# Fitting a minibinder to NapD

A lone tyrosine sits on a strand of this target, beside a surface of isoleucines and valines bordered by acidic residues. The target is the periplasmic nitrate reductase component NapD from a hydrothermal vent metagenome, and the sequence may cover just one domain.

Target sequence: MSKAKNSIDICGILVQVSEKQAQQVEGKLNAIAGVEVHGLSEDLRLVVTIEQGSQGAIVETIDGINVMSGVVSTALVYQHSESC

Starting binder: SKEAKRKMIKEMAKAFVKIMAKALDEIKKAKDEDDEDYEEKIEKIMEKAAEEFKEALEEIVEEFEEDFDDLDEINYIKNHFVEQFEQFLELLQ

The 93-residue binder meets the target through helices 1 and 3. Each step mutates the parent sequence, meaning the best design so far, and is compared with it. All structures and binding effects here are computed, and none is measured.

## Step 1

Is the variant with I9V and L24I predicted to bind worse than the parent sequence?

No, they're comparable, and the parent stays. In binder helix 1, I9 lies against target I8, I10 and H80, and the shorter valine keeps all but I10. Binder position 24 only grazes target L14 and R45 with either side chain.

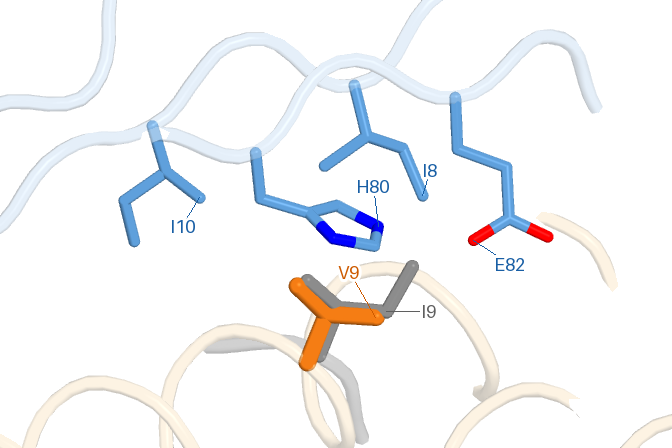
Binder mutation I9V near target I8, I10 and H80, with the old side chain gray, the new one orange and target residues blue. Each close-up shows one of several predicted models, with close polar atoms joined by dashes; only those that persist from model to model count as bonds in the text.

## Step 2

If K5D and D25M were adopted, would they be worth keeping?

Not especially; predicted binding barely changes, so neither is kept. In binder helix 1, K5D gives up a salt bridge to target E82. D25M loses a hydrogen bond to the backbone of target E42 but still touches that residue. Neither polar link appears essential.

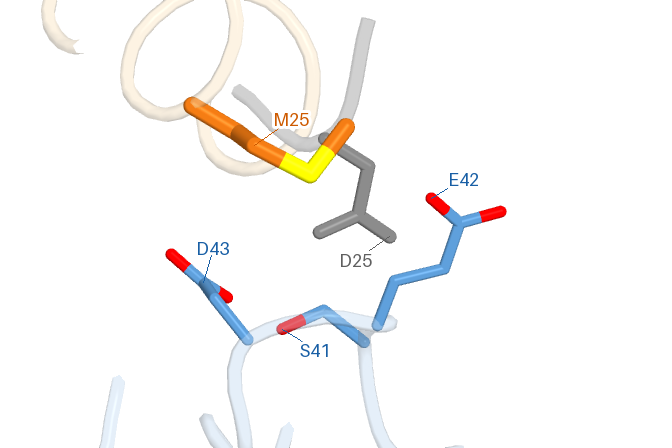
Binder mutation D25M beside target S41, E42 and D43.

## Step 3

True or false: K2R, R6L and F88Y would cost the binder some of its predicted binding.

False; it is retained, and the parent stands. Binder position 2 still meets target C84, and position 88, in helix 3, still meets target V77. R6L trades the salt bridge to target E51 for contact with E82, while staying against I8.

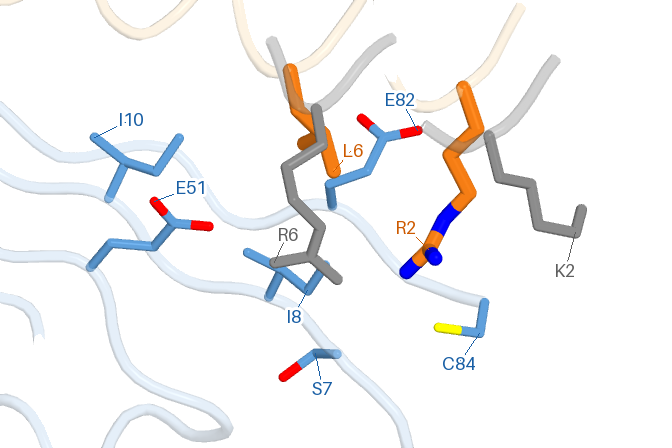
Binder mutations R6L and K2R near target I8, E51, E82 and C84.

## Step 4

I only have budget for variants that improve predicted binding. Does V17T with L24M qualify?

It qualifies; modelled binding goes up, and both mutations enter the parent sequence. In binder helix 1, T17 rests against target G12 and V47 as valine did, with a similar shape and an added hydroxyl. M24 settles onto target L14, which leucine only brushed. Methionine's longer, flexible chain may bridge that gap better, though the two mutations cannot be separated.

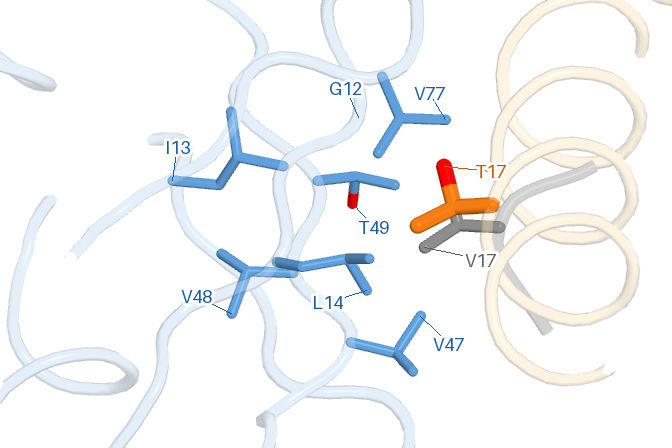
Binder mutation V17T among target G12, I13, L14, V47 and V77.

## Step 5

Verdict on K5I and F16M?

Predicted to be neutral, and not carried forward. Binder position 5 loses its hold on target I8 and E82, while M16 covers target V77 and Y78 as phenylalanine did. Elsewhere, binder D25 gains hydrogen bonds to target S41 and the D43 backbone, and binder I9 leaves target I8. An aromatic ring at position 16 seems dispensable.

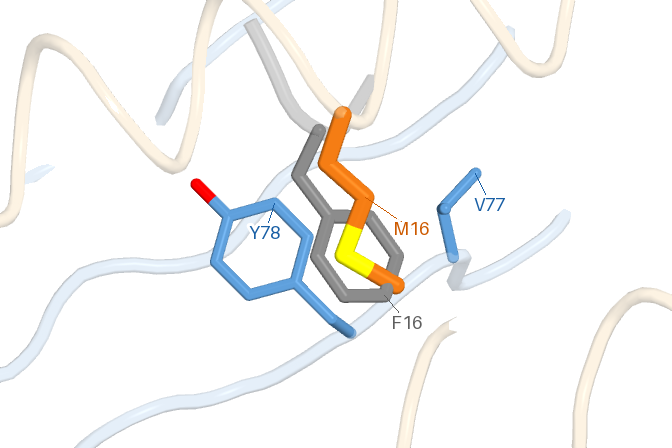
Binder mutation F16M next to target V77 and Y78.

## Step 6

Is the variant with R6K and M24A expected to bind worse than the parent sequence?

Yes, worse, and it is dropped. In the parent, binder R6 touches target I8 and pairs with E51, while binder M24 rests on target L14. The variant cannot be placed reliably, so its contacts are unknown. Since leucine was tolerated at position 6 in step 3, shrinking M24 is the likelier cause, but that is an inference.

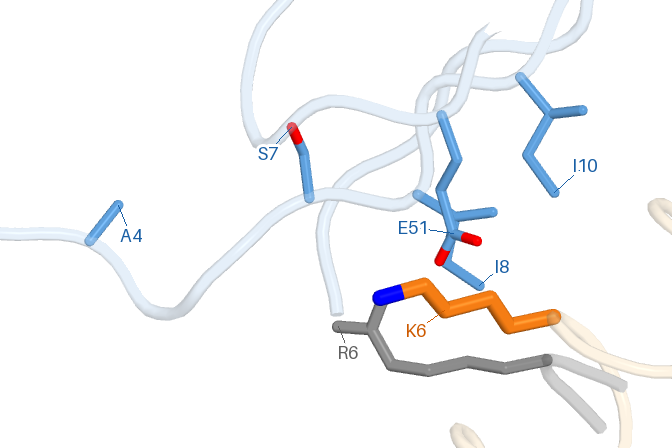
Binder mutation R6K near target I8, I10 and E51.

## Step 7

If I9V and A13F were adopted, would they be worth keeping?

No, predicted binding declines sharply, and both are discarded. In the parent's helix 1, I9 meets target I8, H80 and E82, and A13 fits against target I10 and Y78. No dependable arrangement emerges for the variant. I9V was tolerated in step 1, so suspicion falls on A13F, whose ring probably cannot fit where a methyl group sat.

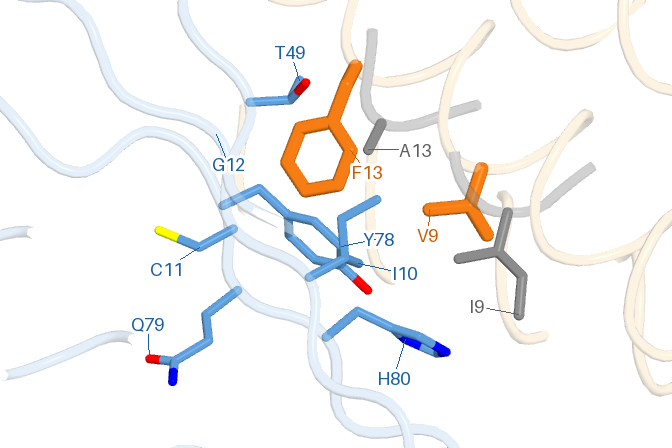
Binder mutations A13F and I9V near target I10, C11, Y78 and H80.

## Step 8

True or false: F16L and F81A would cost the binder some of its predicted binding.

False; the computed gain is large, and both join the parent sequence. Binder F16 in helix 1 and F81 in helix 3 both leaned on target Y78. Now L16 keeps contact with target V77 and Y78, while A81 hardly reaches the tyrosine.

Helix 1 also finds new partners: binder K2, I9 and T17 meet target N6, Y78 and I13 respectively, although binder R6 leaves target I8. The two rings may have crowded Y78, so that removing them lets the helix seat better. Neither mutation can take the credit alone.

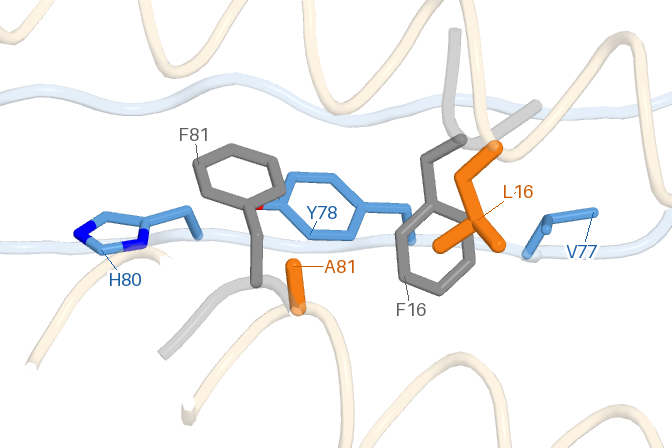
Binder mutations F16L and F81A around target V77, Y78 and H80.

## Step 9

On a budget that covers only predicted improvements, does the combination of L16S, M20I and Y76R qualify?

It qualifies; modelled binding rises, and all three are carried forward. Binder S16 keeps target Y78 but releases V77, which binder position 20 still touches as isoleucine and binder T17 now reaches. In helix 3, Y76R exchanges contact with target H80 for a salt bridge to target E82.

Binder A81 closes onto target Y78 as binder I9 and H80 leave it. Less bulk near the tyrosine and a positive charge facing E82 are both plausible contributors.

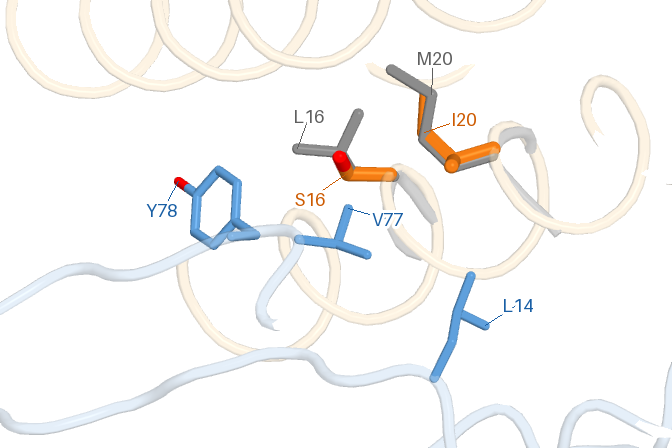
Binder mutations L16S and M20I near target L14, V77 and Y78.

## Step 10

Verdict on A13V and K18W?

Detrimental in the prediction, so the parent is unchanged. Binder V13 touches target I10 and C11 as well as the Y78 that alanine met. Binder W18 keeps target V47 but trades H38 for G39. Meanwhile, binder T17 loses target I13, and binder Q84 loses target Q79. Added bulk may push the binder out of its seat, echoing step 7, though either mutation could be responsible.

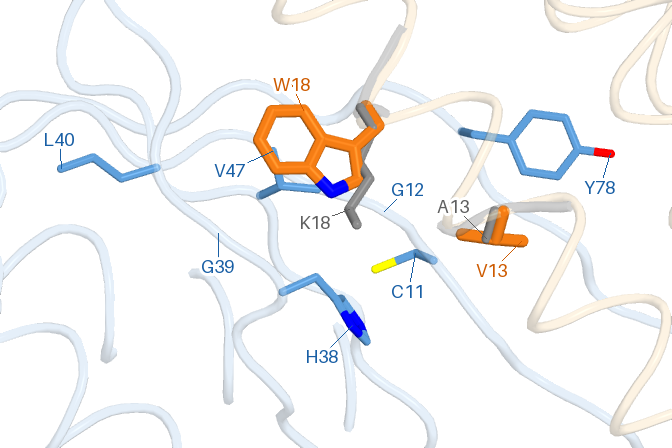
Binder mutations A13V and K18W near target C11, H38, G39, V47 and Y78.

## Step 11

Is the variant with K5L and K10L predicted to bind worse than the parent sequence?

No, the two are about level, and the parent remains. Binder helix 1 gives up its salt bridges to target E82 and E36. L5 still lies against target I8 and E82, and L10 finds target I10 and T49. The new nonpolar contact may offset the lost charge pairs.

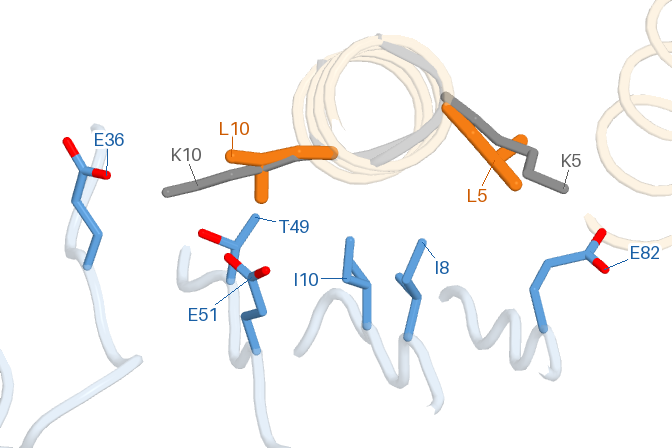
Binder mutations K5L and K10L near target I8, I10, E36, T49 and E82.

## Step 12

If K5L and K10L were adopted together with D32R, would they be worth keeping?

Not especially; expected binding hardly moves, and none is kept. The leucines behave as in step 11. Binder position 32, in helix 1, has no lasting partner on the target as either residue. Nearby, binder K28 gains a salt bridge to target D43, without evident benefit.

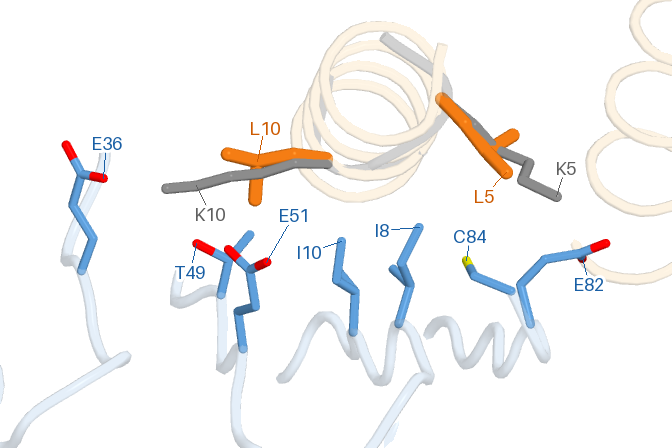
Binder mutations K5L and K10L with target I8, I10, T49, E51 and E82.

## Step 13

True or false: K29R, E59S and E86K would cost the binder some of its predicted binding.

False; it holds steady, and so does the parent sequence. Arginine at binder position 29 preserves lysine's salt bridge to target E42. Binder positions 59 in helix 2 and 86 in helix 3 engage the target neither before nor after.

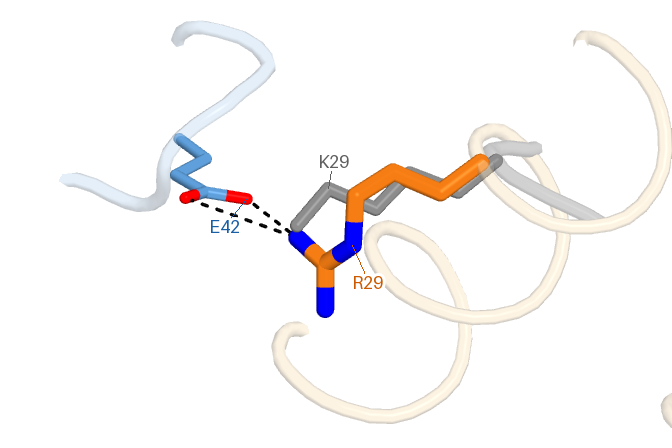
Binder mutation K29R beside target E42.

## Step 14

With budget only for predicted gains, does R76K with H80E qualify?

It doesn't; computed binding is flat, and the pair is set aside. In binder helix 3, K76 fails to keep arginine's salt bridge to target E82. Binder H80E loses a hydrogen bond to the backbone of target Q79 and most of its contact with target H80. The contacts don't explain why this costs so little, but it cautions against crediting step 9 to the salt bridge alone.

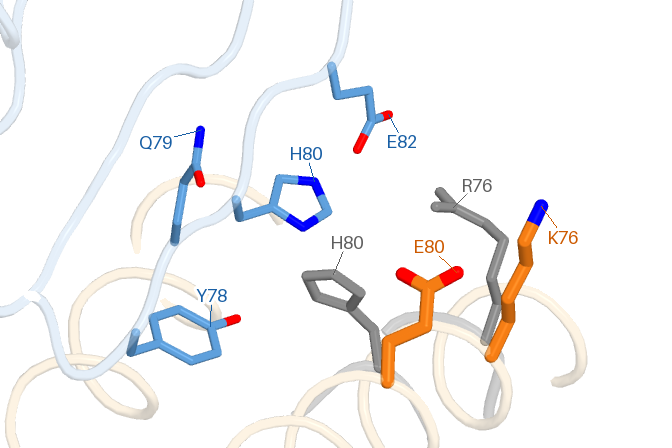
Binder mutations H80E and R76K near target Y78, Q79, H80 and E82.

## Step 15

Verdict on K2M, K29R and D32R?

Neutral by prediction, so the parent is retained. Binder M2 lies against target I8 and C84 as lysine did, suggesting that the charge matters little there. Binder R29 pairs with target E42, and R32 stays clear of the target. Binder K28 again bridges to target D43, while binder R6 approaches the like-charged target K5.

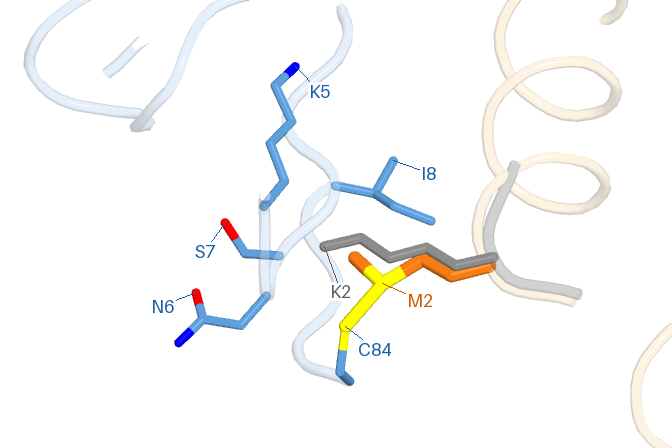
Binder mutation K2M near target K5, N6, I8 and C84.

## Step 16

Is the variant with D32R and V82I expected to bind worse than the parent sequence?

No, they're comparable, and neither mutation is kept. These binder positions, in helices 1 and 3, make no persistent contact with the target. The bridge from binder K28 to target D43 appears with every D32R variant, perhaps because D32 no longer competes for the lysine, yet none improves predicted binding.

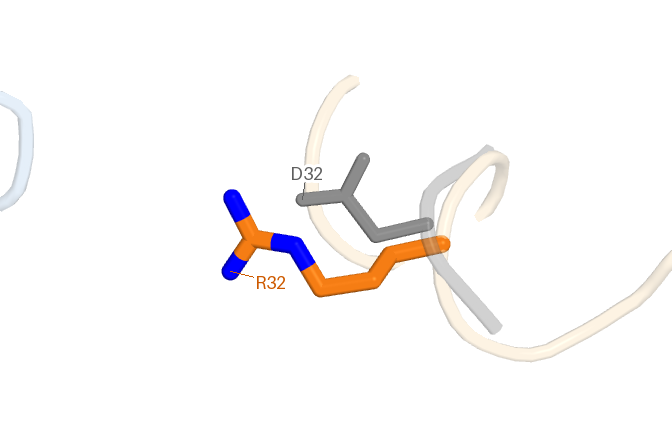
Binder mutation D32R, with no target residue close enough to be drawn.

## What does this target want from a binder?

The best design comes from step 9. It carries F16S, V17T, M20I, L24M, Y76R and F81A relative to the start, and is predicted to bind far better, with a confidently modelled interface.

Final binder: SKEAKRKMIKEMAKASTKIIAKAMDEIKKAKDEDDEDYEEKIEKIMEKAAEEFKEALEEIVEEFEEDFDDLDEINRIKNHAVEQFEQFLELLQ

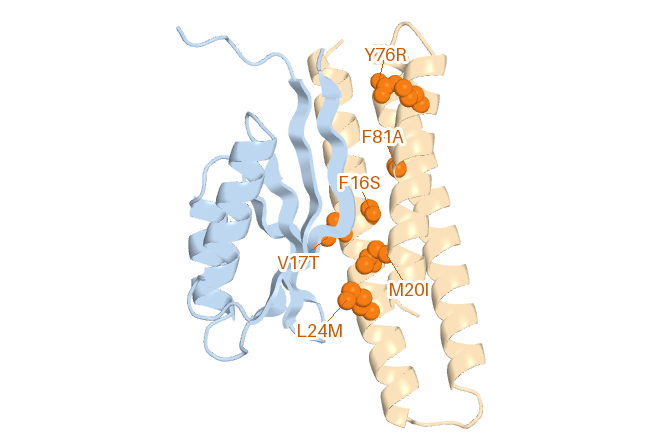
The final complex, with the target pale blue, the binder pale orange and side chains that differ from the start as orange spheres.

The predictions favor leaving room for target Y78, with small side chains at binder positions 13, 16 and 81 and Q84 alongside. They favor modest, mostly nonpolar side chains across the neighboring strands: binder I9 against target I8 and I10, T17 against I13, L14, V47 and V77, and I20 against V77. A long, flexible residue seems to suit binder position 24, near target L14 and R45.

At the acidic rim, binder K5 and R76 pair with target E82, R6 with E51, K10 with E36 and K29 with E42. Positive charges suit these places, but appear largely replaceable, and a further salt bridge brings no predicted gain.

The changes to avoid, each inferred from combined mutations, are enlarging binder position 13, placing tryptophan at 18, cutting 24 back to alanine, and crowding target Y78 with phenylalanines at both 16 and 81.